The target is the pilus assembly protein PilZ from Myxococcia.

Target sequence: MGDRRDSPRIPLALLVRYPEVGGSFEERGGDVGLGGVYFEERFEPQGAGVELRFKLPTLQEEVRCLGEILRVSDEGEGVFGVHARFEELPSETERALARFIDDNELSRS

Starting nanobody, numbered sequentially along the chain: DVQLQESGGGSVQAGGSLTLSCTASGLRSWSPILGWYRQAPGKERELIATISGGGRTYYKDSVQGRFIITRDNTGDNTKSTVTLQMNRLKPEDTAVYYCNTVSVLYDGNTWGQGTRVTVSS

Predicted structure:
């Protein structure tokens, strides 16, 4: 709770795919934090889940995981912001993500 | 293949302002993240500001509050113009400034020649 400020988030391209739709993974611009991702869409997602793939320089393997869509924001101009939390990440992946965030000191304004 | 061209650099006194511009073309159907980097003499190139296709922005602490990144997208497979308004410039901001896409999944983009900014005391 205590949201006196957002957790650090690092801009990152993500590959996303929706389980209910299938098909190919599509690249989206977004960001990543310790607990989840944000990415931009041109439509409002219909389901509660999203498949995620992204690479971290602090980890050799591509991260592949599921996200739970917590919220979809209307950003205007036909853009929807998708906010998803990671459903489960291995401890090694979590540590690699933490290192990546520590190494990339950018803040959302 | 994405093509990037920077402009707007120059010399200013400390405390002054400059506006840099970047024309990005060859963008595909997705909305990539675009960013400004800078490289000071003898230092590594560093990412200082980003903007998404939807206008979401991020800044390195050293420029937060002084620099403003903006983006204007046109057409469905044409161009974006990305602008960096630099205010309250310091000698430490002296560098060559570059724009490019921001992606860890990426390879294949090339850097432009950049645009030089010199801030004198």
């Amino acid at each position: 709770m205590g949201d006196r400020r957002d957790s650090p988030r690092i801009p990152l391209a993500l590959l996303v795919r929706y389980p209910e739709v299938g098909g190919s993974f599509e690249e989206r611009g977004g960001d990543v934090g310790l607990g989840g991702v944000y990415f931009e869409e041109r439509f409002e997602p219909q389901g509660a889940g999203v498949e995620l793939r992204f690479k971290l320089p602090t980890l050799q393997e591509e991260v592949r995981c599921l996200g739970e869509i917590l919220r979809v924001s209307d950003e205007g101009e036909g853009v929807f912001g998708v906010h998803a939390r990671f459903e489960e990440l291995p401890s090694e992946t979590e540590r690699a993500l933490a290192r990546f965030i520590d190494d990339n000191e950018l803040s959302r304004s | 293949d994405v093509q990037l061209q920077e402009s707007g650099g120059g010399s200013v006194q400390a405390g002054g302002s400059l506006t840099l511009s970047c024309t990005a073309s060859g963008l595909r159907s997705w909305s990539p993240i675009l960013g400004w980097y800078r490289q000071a003499p003898g230092k590594e190139r560093e990412l200082i500001a980003t903007i998404s296709g939807g206008g979401r922005t991020y800044y390195k602490d050293s420029v937060q509050g002084r620099f403003i990144i903006t983006r204007d997208n046109t057409g469905d497979n044409t161009k974006s113009t990305v602008t960096l308004q630099m205010n309250r410039l310091k000698p430490e901001d002296t560098a060559v400034y570059y724009c490019n896409t921001v992606s860890v999944l990426y390879d294949g983009n090339t850097w432009g020649q950049g645009t030089r900014v010199t801030v004198s005391s």

All structures and binding changes here are computed predictions, not laboratory measurements.

## Candidate 1: positions 52 and 105

With tyrosine in place of Ser52 (CDR2) and phenylalanine in place of Leu105 (CDR3), predicted binding is essentially unchanged. Tyr52 trades serine's hydrogen bond to target Glu40 for one to target Asp31 and a broader contact surface. Phe105 loses leucine's hold on target Leu14, Leu15 and Phe54. Gains and losses may cancel, and the starting design remains the parent sequence.

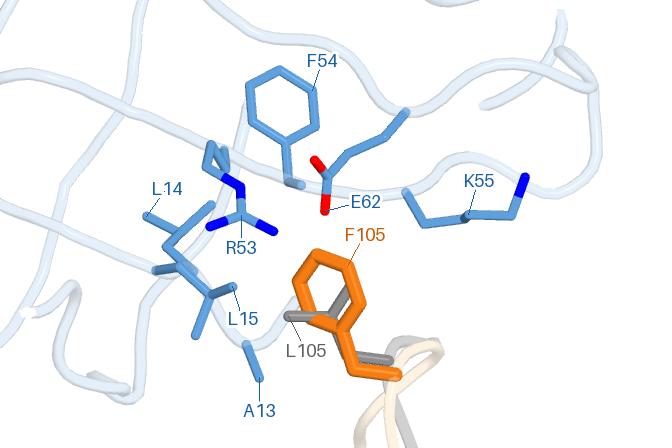
Phenylalanine (orange) in place of Leu105 (gray), with target residues in blue, including Leu15, Phe54 and Lys55. In every panel, a dashed line is a polar contact in that particular model; the text follows the consensus of the predictions, so the two can differ.

## Candidate 2: positions 54 and 58

Threonine in place of Gly54 and serine in place of Tyr58, both in CDR2, are predicted to impair binding severely. No reliable complex emerges. In the parent, the Gly54 backbone hydrogen-bonds to target Glu40, and Tyr58 covers target Arg9, Pro11 and Asp31, a surface probably too broad for serine.

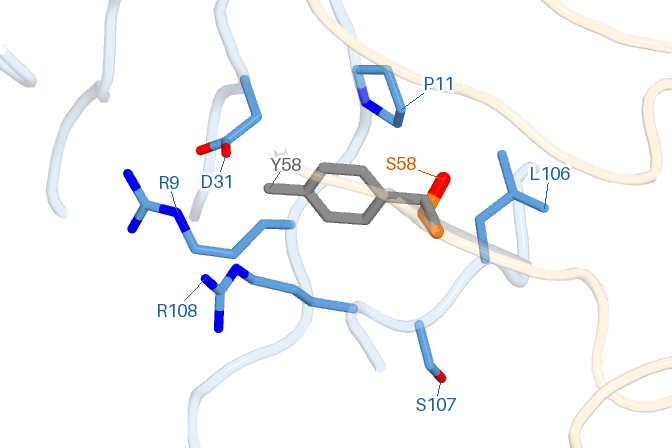
Serine in place of Tyr58, laid onto the parent's pose near target Arg9, Pro11 and Asp31.

## Candidate 3: positions 54 and 57

Leucine in place of Gly54 with asparagine in place of Thr57 (CDR2) is expected to give a much weaker binder. The model cannot place it with confidence. The edits may disturb Gly54's bond to target Glu40 or Thr57's to target Ser109.

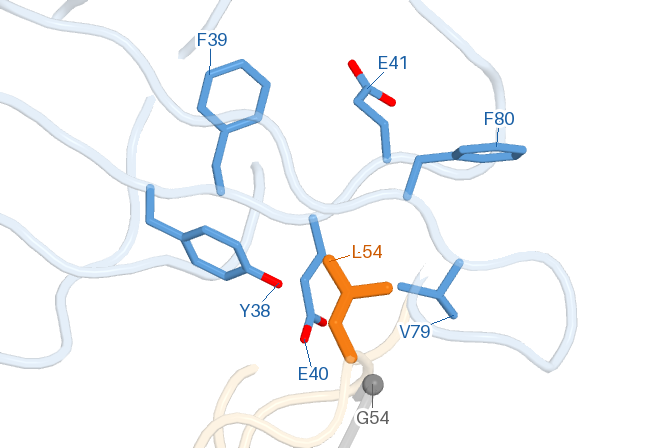
Leucine in place of Gly54, laid onto the parent's pose near target Tyr38, Glu40 and Val79.

## Candidate 4: positions 58 and 104

With leucine in place of Tyr58 and isoleucine in place of Val104 (CDR3), predicted binding is improved. Leu58 gives up the hydrogen bond to target Asp31 but keeps tyrosine's other contacts and adds target Leu106. Ile104 loses valine's contacts with target Leu12 and Lys55. A better nonpolar fit at 58 is plausible, though neither edit is tested alone. This becomes the parent sequence.

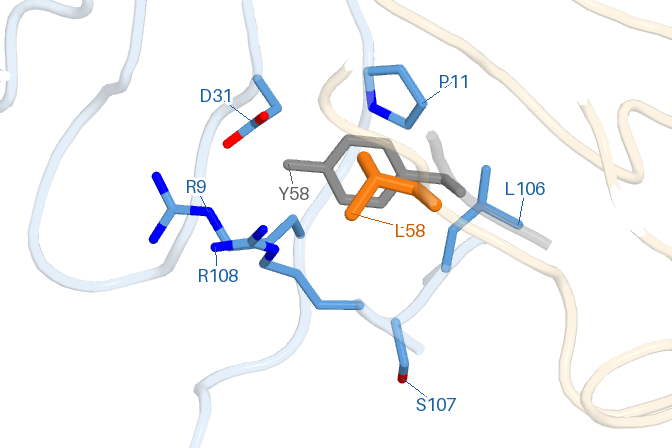
Leucine in place of Tyr58, among target Arg9, Pro11, Asp31 and Leu106.

## Candidate 5: positions 50 and 52

Arginine in place of Thr50 and asparagine in place of Ser52, both in CDR2, have a strongly negative predicted effect. The binding geometry becomes uncertain. Thr50 rests against target Pro11, where a long, charged side chain may fit poorly, and Ser52's bond to target Glu40 is also at stake.

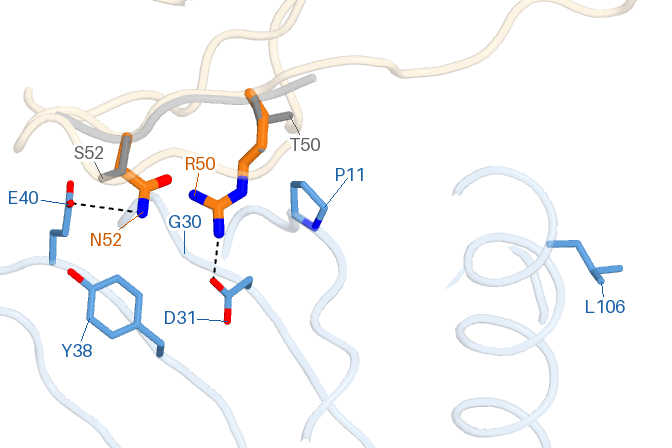
Arginine in place of Thr50 and asparagine in place of Ser52, near target Pro11 and Glu40.

## Candidate 6: positions 58 and 105

Serine in place of Leu58 with tryptophan in place of Leu105 is predicted to be harmful. Ser58 retains only target Leu106. Where Leu105 now just grazes target Ala13 and Lys55, tryptophan lies against both and reaches target Leu15 and Phe54. That extra surface apparently cannot make up for the loss at 58.

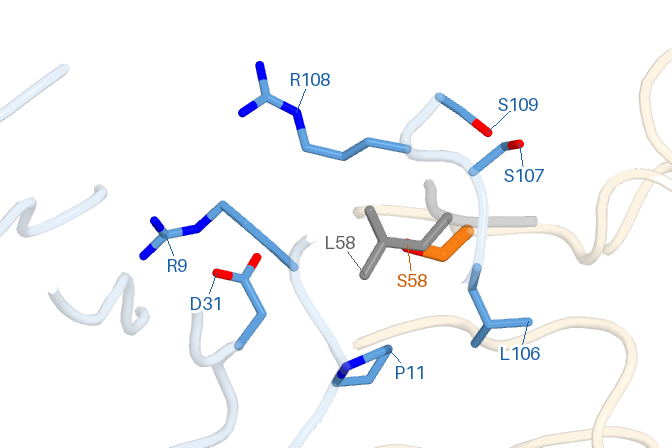
Serine in place of Leu58, near target Arg9, Pro11 and Leu106.

## Candidate 7: positions 58 and 105

Predicted binding is reduced by aspartate in place of Leu58 and isoleucine in place of Leu105. Ile105 meets target Phe54 and Lys55. Asp58 forms a salt bridge with target Arg108 but abandons leucine's packing, while binder Arg56 loses its salt bridge to target Asp31. An acid may be unwelcome so near that target aspartate.

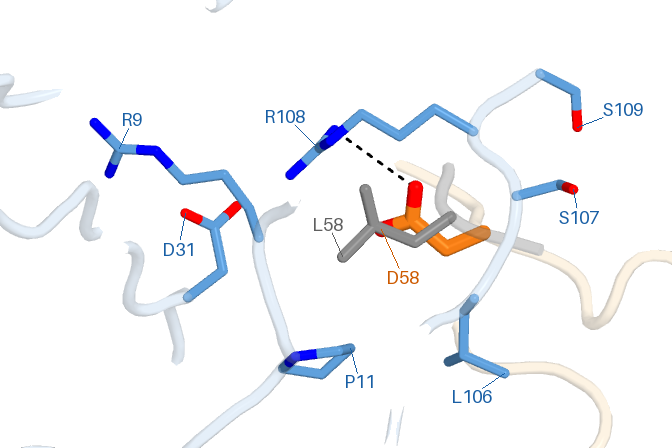
Aspartate in place of Leu58, near target Asp31 and Arg108.

## Candidate 8: positions 58 and 105

Lysine in place of Leu58 and asparagine in place of Leu105 yield what is expected to be a weaker binder. Lys58 pairs with target Asp31 and still touches target Pro11, but loses target Arg9 and the Leu106 to Arg108 stretch. Asn105 makes no lasting contact. Nonpolar coverage at 58 seems worth more than either charge.

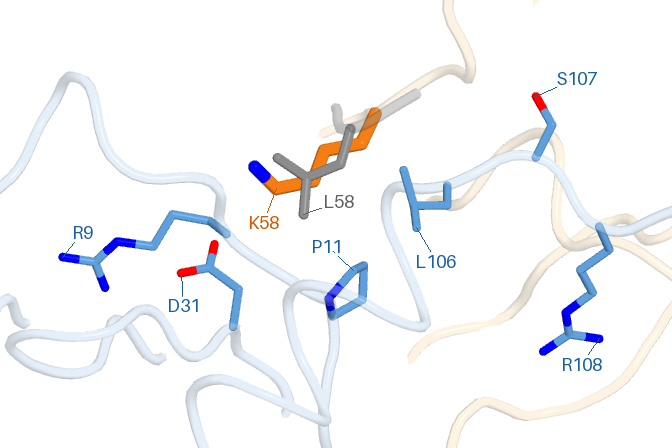
Lysine in place of Leu58, near target Pro11 and Asp31.

## Candidate 9: positions 54 and 105

The predicted effect of lysine in place of Gly54 and serine in place of Leu105 is negative. Lys54 keeps the backbone bond to target Glu40 and adds a salt bridge to target Glu77, while Ser105 touches target Lys55. These contacts do not explain the decline, although glycine's backbone freedom may matter.

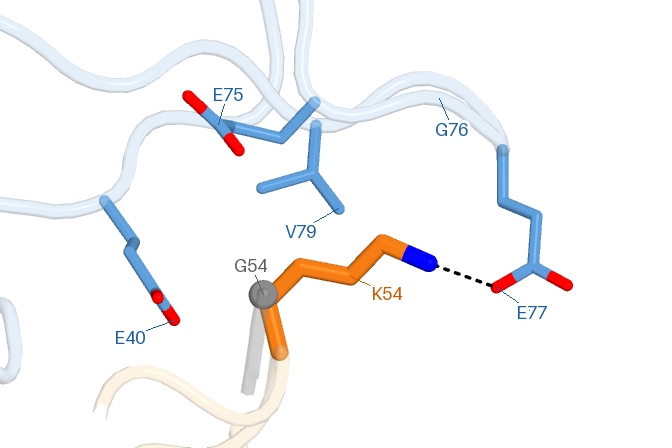
Lysine in place of Gly54, near target Glu40, Glu75, Glu77 and Val79.

## Candidate 10: positions 30 and 59

Leucine in place of Trp30 (CDR1) and leucine in place of Tyr59 (CDR2) are predicted to be harmless. Leu30 keeps target Glu41 and Arg42 and exchanges target Glu40 for Arg28. Leu59 preserves the hydrogen bond to target Ser107, which joins backbones and so needs no particular side chain. With no clear gain, the parent sequence stays.

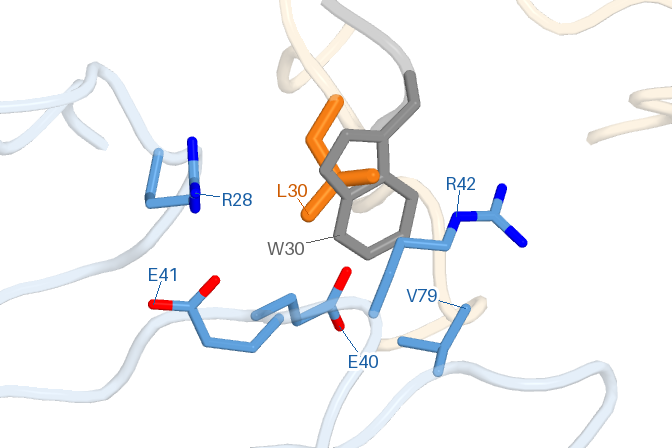
Leucine in place of Trp30, near target Arg28, Glu41 and Arg42.

## Candidate 11: positions 57 and 103

Isoleucine in place of Thr57 and tyrosine in place of Ser103 (CDR3) are predicted to impair binding. Ile57, like threonine, only skims the target's C-terminal tail. Tyr103 leans against target Glu27 without serine's hydrogen bond to it, which may account for the loss.

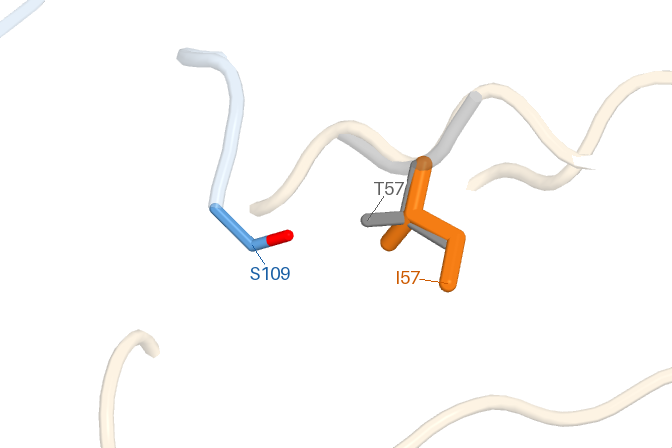
Isoleucine in place of Thr57, beside target Ser109.

## Candidate 12: positions 52 and 105

With arginine in place of Ser52 and lysine in place of Leu105, predicted binding is sharply reduced. No dependable arrangement is found. Arginine might be expected to pair with target Glu40, but may not fit where serine bonds to it. Size alone is an unlikely cause, since tyrosine is accommodated in candidate 1. Lys105 could also repel target Lys55.

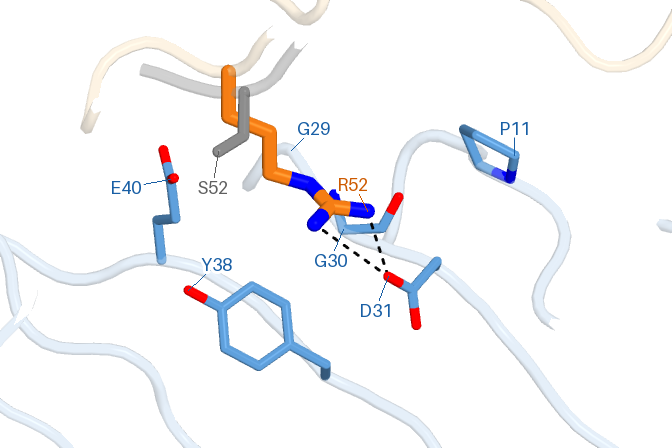
Arginine in place of Ser52, near target Asp31, Tyr38 and Glu40.

## Candidate 13: positions 102 and 105

Threonine in place of Val102 (CDR3) and alanine in place of Leu105 have a negative predicted effect. Valine sits against target Pro11, whereas the similarly shaped but polar threonine hardly reaches it. Ala105 merely brushes target Glu27. Losing nonpolar surface is a likely cost.

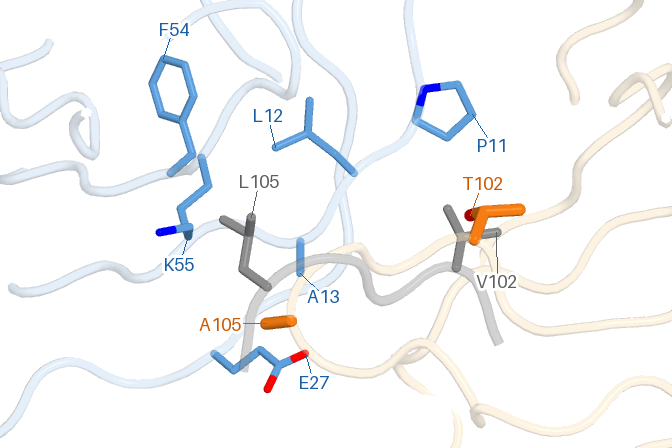
Threonine in place of Val102 and alanine in place of Leu105, near target Pro11, Leu12 and Glu27.

## Candidate 14: positions 29 and 56

Alanine in place of Ser29 (CDR1) with lysine in place of Arg56 (CDR2) is predicted to be harmful. Position 29 stays off the interface, and Lys56 keeps the salt bridge to target Asp31 and the contact with target Tyr38. The contacts offer no clear reason, though arginine's flat charged group may suit the site better.

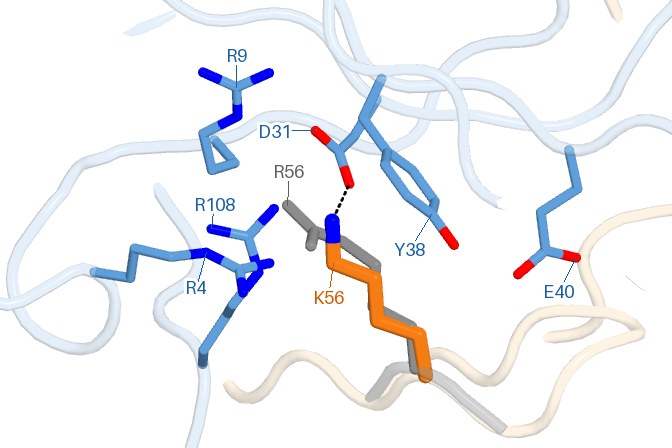
Lysine in place of Arg56, near target Asp31, Tyr38 and Arg108.

## Candidate 15: positions 52 and 54

Arginine in place of Ser52 and glutamate in place of Gly54 are expected to make a far weaker binder. The model settles on no trustworthy complex. Both original residues hydrogen-bond to target Glu40, which Glu54 could repel. Arg52 recurs from candidate 12, making it a suspect too.

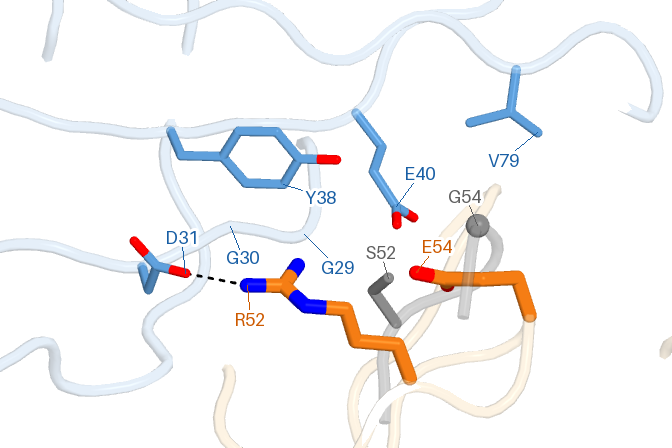
Arginine in place of Ser52 and glutamate in place of Gly54, near target Tyr38 and Glu40.

## Candidate 16: positions 32 and 57

Alanine in place of Pro32 (CDR1) and alanine in place of Thr57 are predicted to improve binding. Position 32 still makes no persistent contact, and 57 still skims the target's tail. Elsewhere, binder Ser31 gains a hydrogen bond to the backbone of target Gly29, binder Thr50 meets target Leu106, and binder Asn77 bonds to target Arg42. Removing proline may let CDR1 settle differently. Both edits enter the parent sequence.

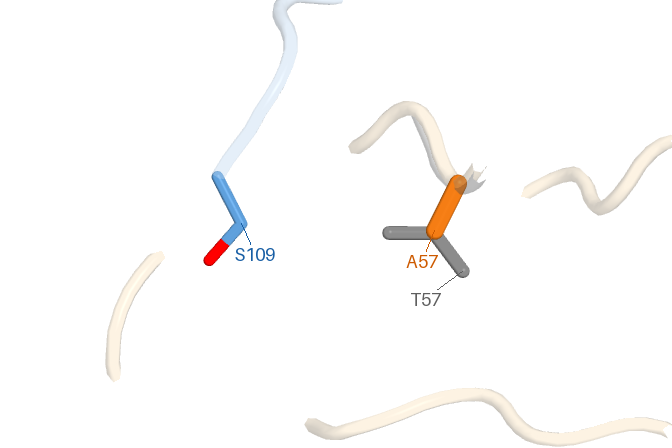
Alanine in place of Thr57, beside target Ser109.

## Candidate 17: positions 53 and 56

With serine in place of Gly53 (CDR2) and phenylalanine in place of Arg56, predicted binding is greatly reduced. Ser53 keeps the backbone bond to target Glu40 and adds a side-chain bond. Phe56 touches target Arg108 but loses the salt bridge to target Asp31 and the contact with target Tyr38, probably the larger influence.

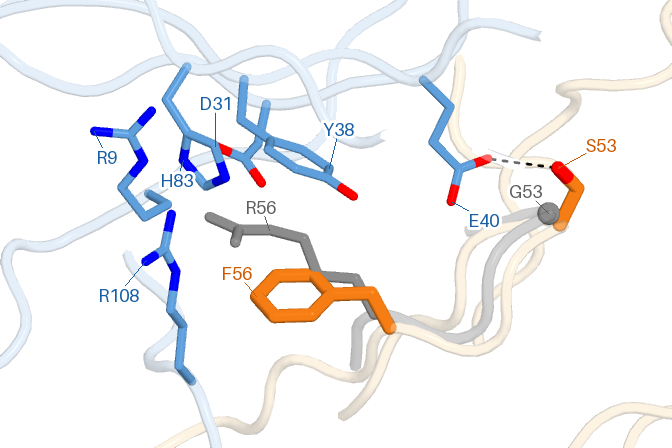
Serine in place of Gly53 and phenylalanine in place of Arg56, near target Asp31, Tyr38 and Glu40.

## Candidate 18: positions 30 and 102

Phenylalanine in place of Trp30 and isoleucine in place of Val102 are predicted to be helpful. Phe30 keeps target Glu40, Glu41 and Arg42 and exchanges target Val79 for Arg28. Ile102 extends valine's contact with target Pro11 to target Leu12. Either fit could explain the gain, and both edits are kept.

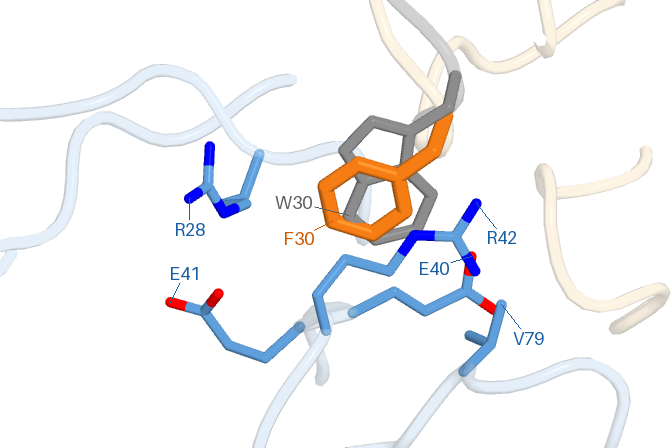
Phenylalanine in place of Trp30, near target Arg28, Glu40, Glu41 and Arg42.

## The final design and the target's preferences

Candidate 18 is the best design overall, with a confidently modelled interface and predicted binding far better than the start's. It carries Phe30, Ala32, Ala57, Leu58, Ile102 and Ile104.

Final sequence: DVQLQESGGGSVQAGGSLTLSCTASGLRSFSAILGWYRQAPGKERELIATISGGGRALYKDSVQGRFIITRDNTGDNTKSTVTLQMNRLKPEDTAVYYCNTISILYDGNTWGQGTRVTVSS

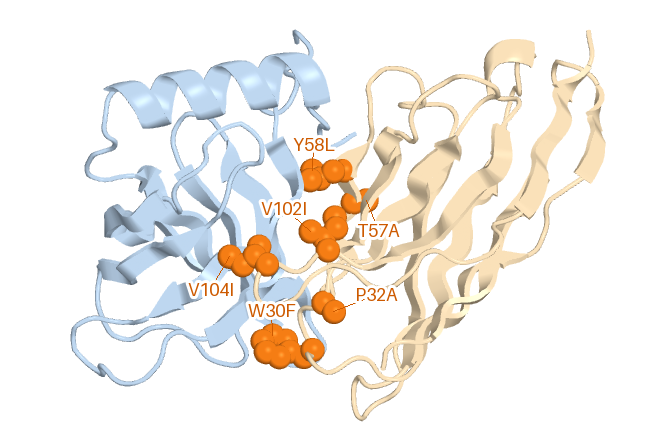
The final complex, with the target pale blue, the binder pale orange and side chains that differ from the start as orange spheres.

The predictions favor nonpolar cover around target Pro11, Leu12 and Leu106, chiefly from leucine at binder position 58 and isoleucine at 102, supported by binder Ile33, Leu47 and Thr50. They also favor phenylalanine at 30 against target Arg28 and Glu40 to Arg42, and alanines at 32 and 57.

For polar anchors, they favor binder Arg56 paired with target Asp31, binder Ser52, Gly53 and Gly54 bonded to target Glu40, and binder Ser103 bonded to target Glu27. Binder positions 31 and 59 add backbone bonds to target Gly29 and Ser107.

They disfavor small polar or charged residues at binder position 58, arginine at 50 or 52, threonine at 102, and replacing Gly54 or Arg56, even when a new salt bridge or hydrogen bond appears. Because every edit comes paired with another, these single-position preferences remain inferences.